# Substitutions in a minibinder against SPT4

The target is transcription elongation factor SPT4 from Ceraceosorus.

Target sequence: MSLKKEGKALRACKGCLFLQKGSEFMAKGCPNCEDVLQMQQSRDAVEDYTTTQFEGGAAIISPRESWVARFMRLDRKIPGMYAMSCSAKLPAEKQAQLDGTA

Starting binder: NLNYNYKLSPEEVEKMYKDLKKAMKEAKKLIKKYKKLGVKLELMLFVGEKNPFAAYIRDKKGNIKQVFYAKSAKKLMKKVKKYFKKLAQ

A model of the two together, with the target as the first chain:
């Protein structure tokens, strides 16, 4: 019973602050960080690399998918909802990998 | 007493994020409708603030053209839609 409700709770990616349900992280991974964090089909990765403890929100609206693809080579933001902050941090080696793939 | 408890229940906070998501869908439609204006629209949620919903409207260069704050996402989007209609005149 409670596990199904936990899958519906919003979580923030610790790497990019993208907001979606835990079940969506399980199904699709993180739209920005998947190459490094590999959340798709991994409950452990979702639990380790996302958090329910986040603050604020932003809806970032991109006019084009081509901008998002180009942005992902330079930055990792795609259109969607993001937390403004969270205090939880990635393991240092994961953070370094994300910083290096910018 | 005006010292209201600003603690929001988890359900109230969850509703605010649900409302932000709904407003995002409306905002996507608005940007598509007014594509020729070339402006960018970002919606923000500052949980715990008196007017927690905000809209930032920027030009192509990223300069702020207008900012709106509102108590609800519905009120915020009314302001945004009115502004876009005014810009398009």

Nothing here rests on binding measurements, as all structures and effects are predictions.

## Trial 1: L45->S

With L45->S, predicted affinity fell sharply. L45, in the binder's first strand, had rested against target G57 and shared a backbone hydrogen bond with it. The variant could not be placed reliably, perhaps because serine is too small and polar to support that strand pairing.

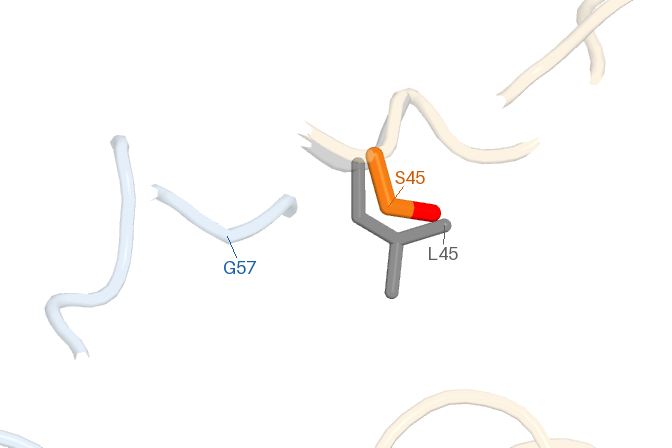
L45->S overlaid on the earlier pose near G57, with the old side chain gray, the new one orange and target residues blue. Throughout, dashed lines are the polar contacts of just the one model drawn; a bond that most other predictions lack is treated as absent in the text.

## Trial 2: L43->R

L43->R was expected to give a weaker binder. L43, on the same strand, had both side-chain contact and a backbone hydrogen bond with target A59. Arginine only grazed target A59 and I60, and the binder shifted, pulling its Y17 off target F54 and G56. A charge seemed ill suited to this nonpolar spot.

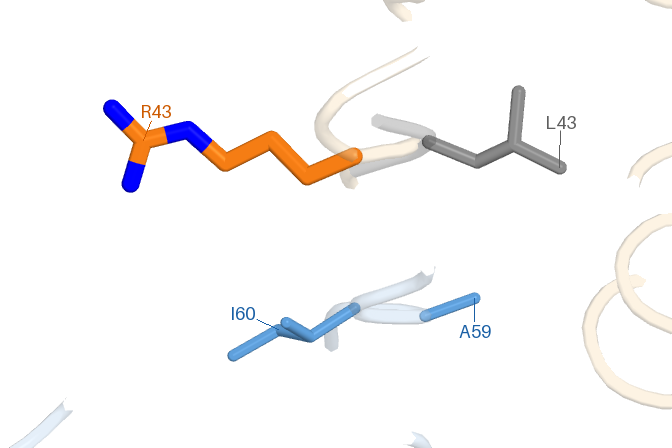
L43->R with target A59 and I60, the old binder overlaid on the new pose.

## Trial 3: M24->Q

Predicted affinity dropped steeply with M24->Q. From the binder's first helix, M24 had covered target A59 and G80. No dependable binding mode emerged with glutamine, whose polar amide probably matches that surface less well.

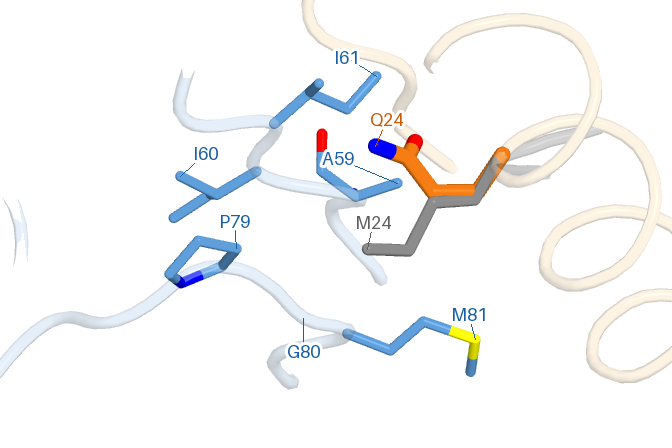
M24->Q overlaid on the earlier pose, near target A59, G80 and M81.

## Trial 4: E42->D

E42->D raised predicted affinity and became the baseline. E42, in the first strand, had hardly reached target A59. The shorter aspartate lay against target I60 and hydrogen-bonded to the backbone of target I61 and S62, which may have helped anchor the strand.

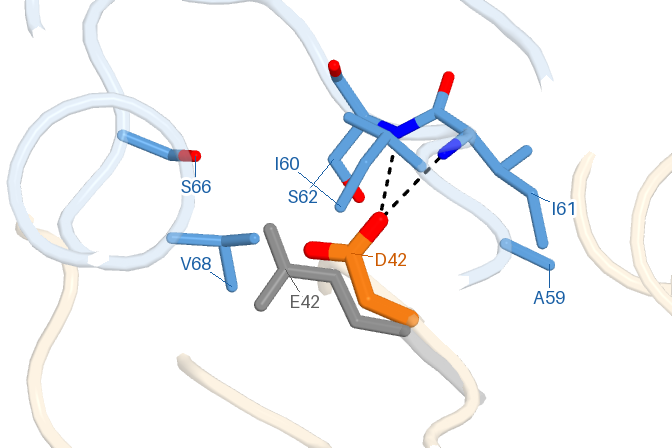
E42->D with target I60, I61 and S62, the old binder overlaid on the new pose.

## Trial 5: A27->Y + L43->I

A27->Y + L43->I was expected to bind much more weakly. The helix tyrosine made fuller contact with target I61 than alanine had. Isoleucine kept the backbone bond to target A59 but lost the side-chain contact, and binder D42 let go of target I60 and I61. Either substitution could have been responsible.

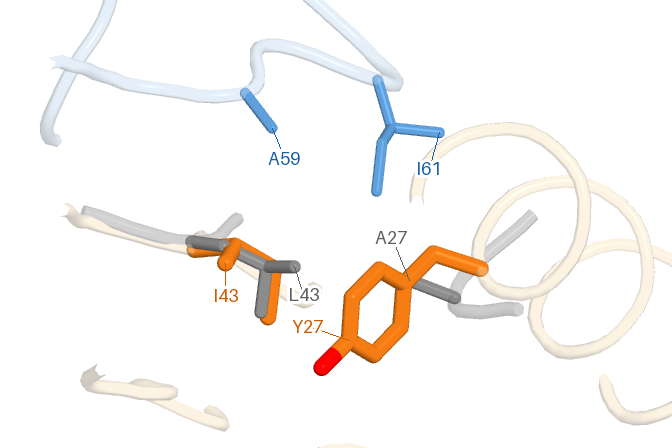
A27->Y + L43->I beside target A59 and I61.

## Trial 6: L41->K

L41->K brought a large fall in predicted affinity. The backbone of L41, in the first strand, had hydrogen-bonded to target S62, and the lysine variant had no trustworthy pose. Lysine offers the same backbone, so that bond alone did not explain the result.

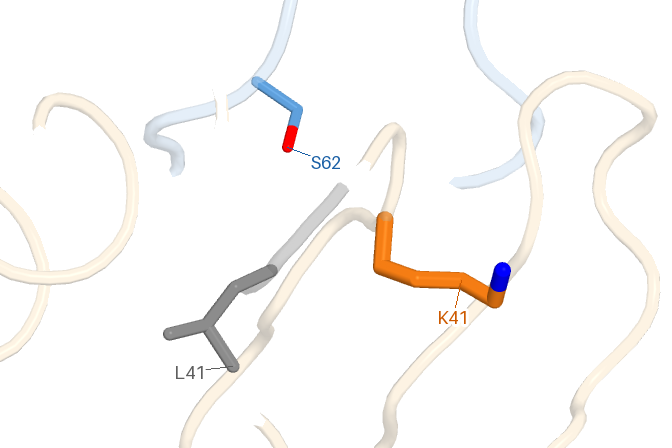
L41->K overlaid on the earlier pose, next to target S62.

## Trial 7: Y17->L + R58->V

For Y17->L + R58->V, predicted affinity was far lower. Y17, in the first helix, had spanned target L10, L19, F54 and G56 and hydrogen-bonded to the G56 backbone. Leucine reached only L10 and F54. In the second strand, valine gave up arginine's faint contacts. The lost tyrosine was the likelier cause, though it was not tested alone.

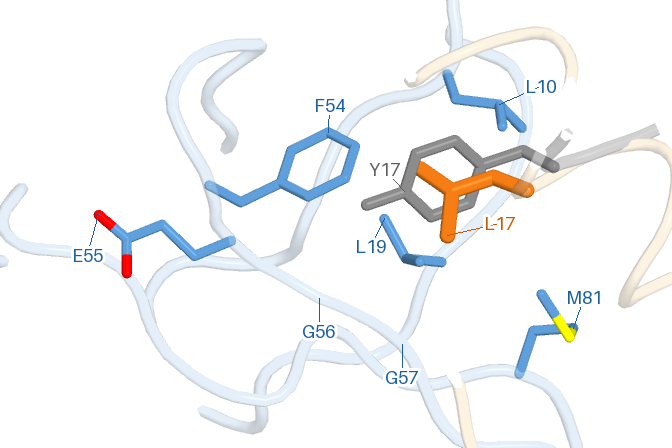
Y17->L among target L10, L19, F54 and G56.

## Trial 8: R58->S

R58->S was expected to be a stronger binder and was carried forward. Arginine had merely brushed target S62, S66 and W67, whereas serine hydrogen-bonded to the W67 backbone. Binder K40 and D42 also engaged target S66, and binder Y56 met target V68. A small polar side chain plausibly let this loop and helix of the target sit closer.

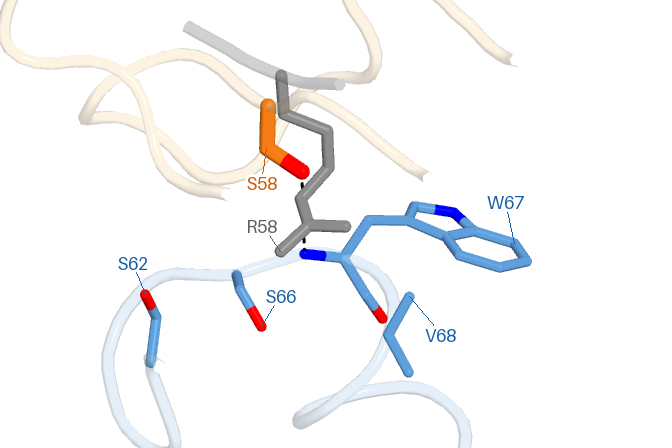
R58->S with target S62, S66, W67 and V68.

## Trial 9: N1->D

N1->D left predicted affinity essentially unchanged, and the baseline stayed. Neither residue at the binder's N-terminus had a lasting contact with the target.

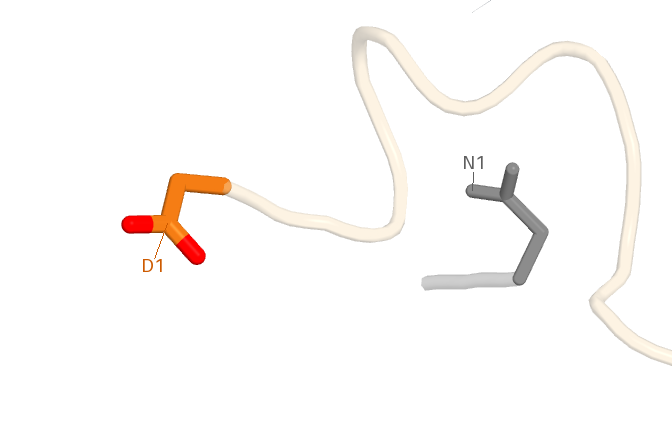
N1->D, the old binder overlaid on the new pose, with no target residue near enough to show.

## Trial 10: M24->Q + L43->F

Predicted affinity fell with M24->Q + L43->F. Glutamine lost methionine's contact with target M81 but hydrogen-bonded to the target I60 backbone. Phenylalanine kept the pairing with target A59 and also reached target I61. The loss was milder than for M24->Q alone, but the baseline had changed since, so phenylalanine could not be credited.

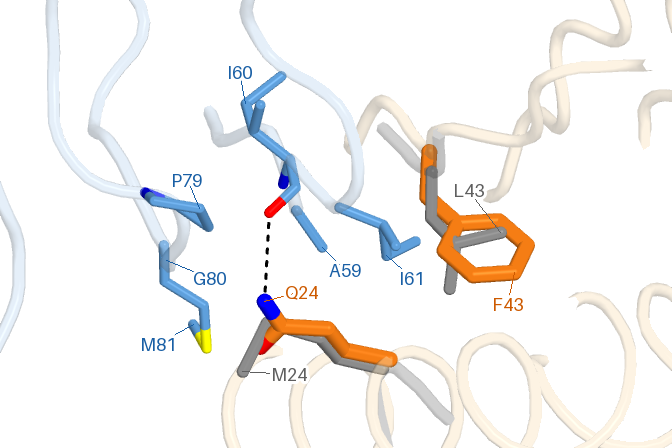
M24->Q + L43->F near target A59, I60, I61 and M81.

## Trial 11: Y17->N + D42->A

Y17->N + D42->A was expected to be a far weaker binder. It removed both the ring covering target L10, L19 and F54 and the carboxylate bonding to target I61, S62 and S66. The variant had no credible placement, and the two effects could not be separated.

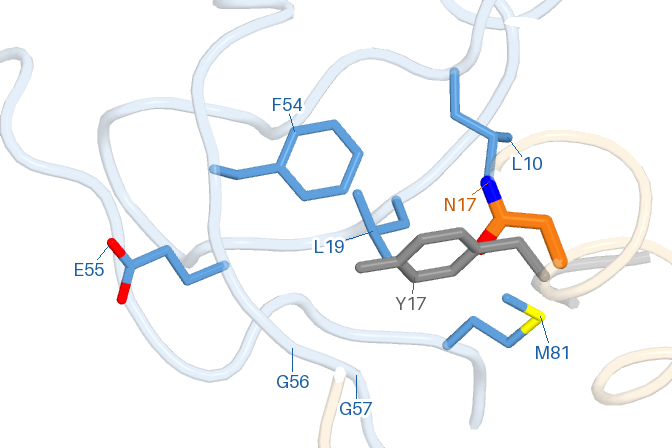
Y17->N overlaid on the earlier pose, near target L10, L19, F54 and G56.

## Trial 12: L20->T + K60->P

With L20->T + K60->P, predicted affinity declined steeply. L20, in the first helix, had lain over target G57 and A59, while threonine touched target M81 instead. Proline ended a binder loop's slight contact with target E65. Poorer coverage of the target strand or a constrained loop might each have mattered.

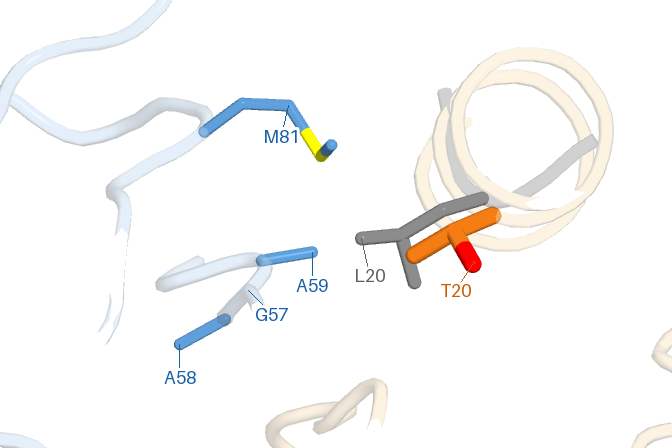
L20->T with target G57, A59 and M81.

## Trial 13: Y17->F + L43->A

Y17->F + L43->A lowered predicted affinity greatly. Phenylalanine preserved tyrosine's nonpolar contacts but, lacking the hydroxyl, lost the hydrogen bond to target G56. Alanine retained only the backbone bond to target A59. Ring contacts and backbone pairing were apparently not enough, though which loss mattered more was unresolved.

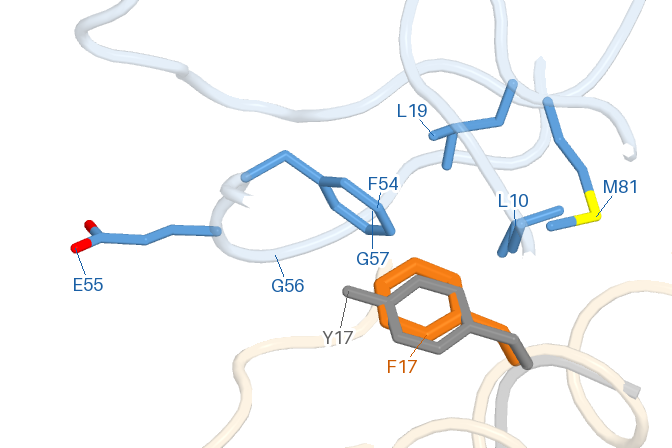
Y17->F among target L10, L19, F54, G56 and M81.

## Trial 14: L43->E

L43->E was expected to bind far less tightly. Glutamate left target A59 and hydrogen-bonded to target S66, W67 and V68 as the binder shifted. Binder Y17 again lost target F54 and G56, suggesting that the new bonds could not repay the loss of the original alignment.

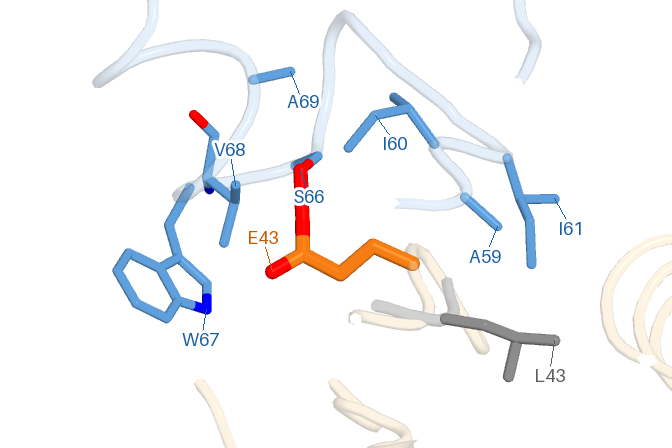
L43->E with target A59, S66, W67 and V68, the old binder overlaid on the new pose.

## Trial 15: G62->S

Predicted affinity held about level with G62->S, which was not kept. This binder loop position traded a backbone hydrogen bond to target R70 for a bond to the target E65 backbone and contact with target W67, apparently an even exchange.

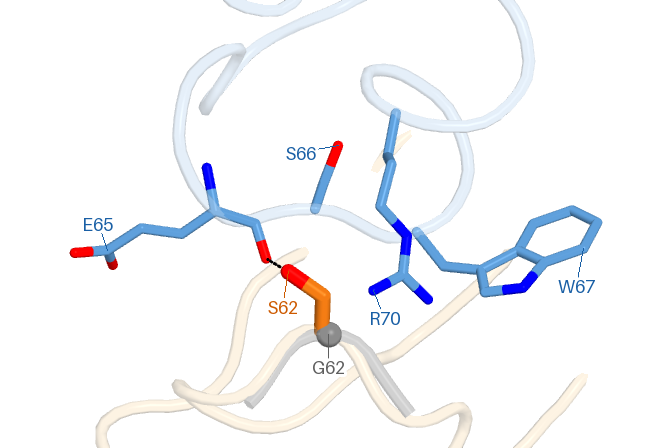
G62->S near target E65, W67 and R70.

## Trial 16: K21->F + K40->V

Predicted affinity rose greatly with K21->F + K40->V, making it the baseline. In the first helix, K21 had touched only target M81, while phenylalanine also covered target L10 and L19, a natural setting for an aromatic ring. Valine, which favors strands, lay against target E65 and S66 where lysine had met S62 and S66. Binder L41 gained contact with target I61, and binder K60 formed a salt bridge with target E65. Neither substitution was tested alone.

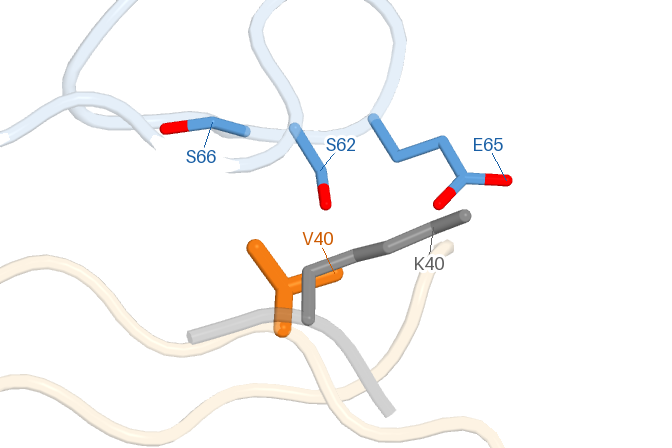
K40->V with target S62, E65 and S66.

## Trial 17: L41->R

L41->R was expected to be a much weaker binder. Leucine had been nestled against target I61, whereas arginine only skimmed target S62 and E65, and binder Y56 lost target W67. Together with L41->K, this suggested that a long, positive side chain was a poor stand-in for leucine here.

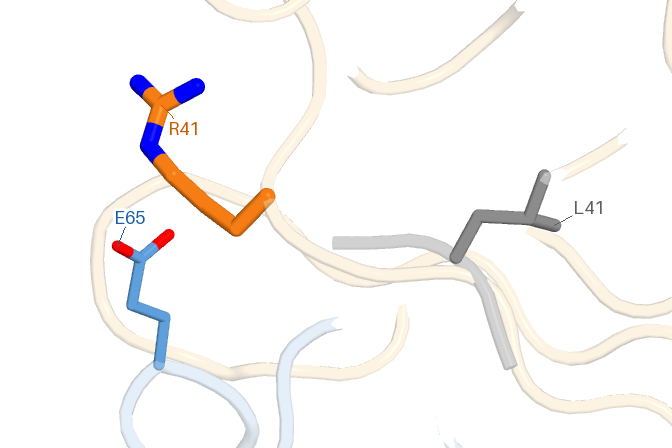
L41->R near target E65, the old binder overlaid on the new pose.

## Trial 18: L43->K

A large drop in predicted affinity followed L43->K. Lysine abandoned the pairing with target A59, moved to target I60 and sat near the like charge of target R64. Repulsion may have contributed, but glutamate had also displaced the binder, pointing to trouble with either charge.

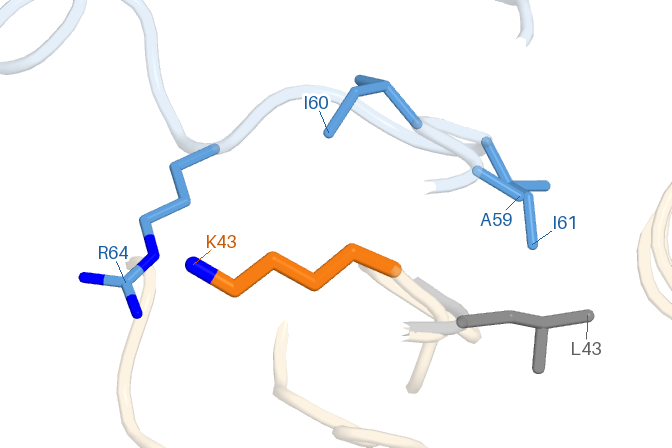
L43->K with target A59, I60 and R64, the old binder overlaid on the new pose.

## Trial 19: D42->E

Restoring glutamate with D42->E reduced predicted affinity. It kept aspartate's contacts with target S66 and V68 and added target I60, I61 and S62, while binder L41 lost target I61. Aspartate was thus favored in both comparisons, although the contacts at position 42 did not explain why.

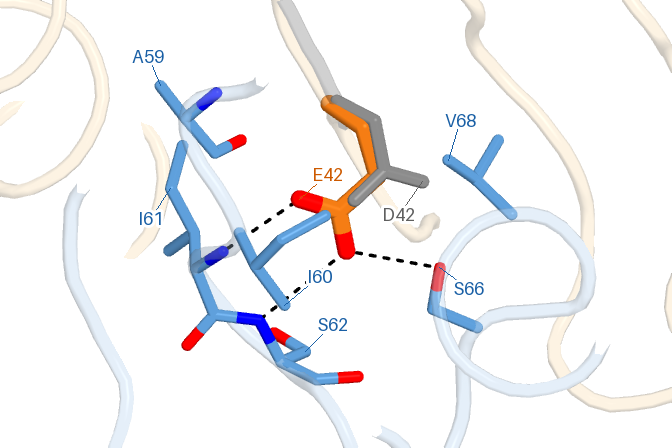
D42->E with target I60, I61, S62, S66 and V68.

## What the predictions favor against SPT4

The best design came from trial 16 and carried K21->F + K40->V + E42->D + R58->S. It was expected to bind far more strongly than the starting binder.

Final binder: NLNYNYKLSPEEVEKMYKDLFKAMKEAKKLIKKYKKLGVVLDLMLFVGEKNPFAAYISDKKGNIKQVFYAKSAKKLMKKVKKYFKKLAQ

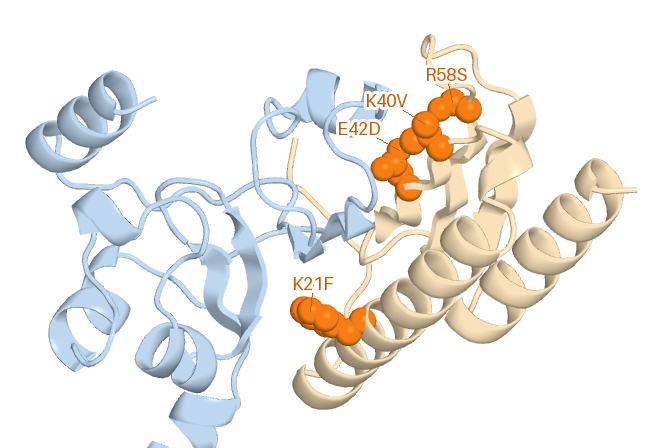
The final complex, with the target pale blue, the binder pale orange and the substituted side chains as orange spheres.

The predictions favored a binder strand paired with the target's strand, with L43 bonded to target A59 and L45 to target G57. Leucine was preferred at both positions and at binder 41, against target I61.

Along the binder helix, they favored large nonpolar or aromatic side chains. Y17 and F21 shared the target patch around L10 and L19, with Y17 also bonding to target G56, while L20 and M24 covered target G57, A59, G80 and M81. Support for Y17, L20 and F21 came from paired substitutions.

Near target S66 to V68, short polar residues did best: aspartate at binder 42 and serine at 58. The final model also placed binder V40 and K60 against target E65, and binder Y56 against target W67 and V68.

The changes to avoid, by these predictions, were either charge at binder 43, positive charge at 41, and polar replacements at 24 or 45. Extra hydrogen bonds did not make up for shifting the paired strand.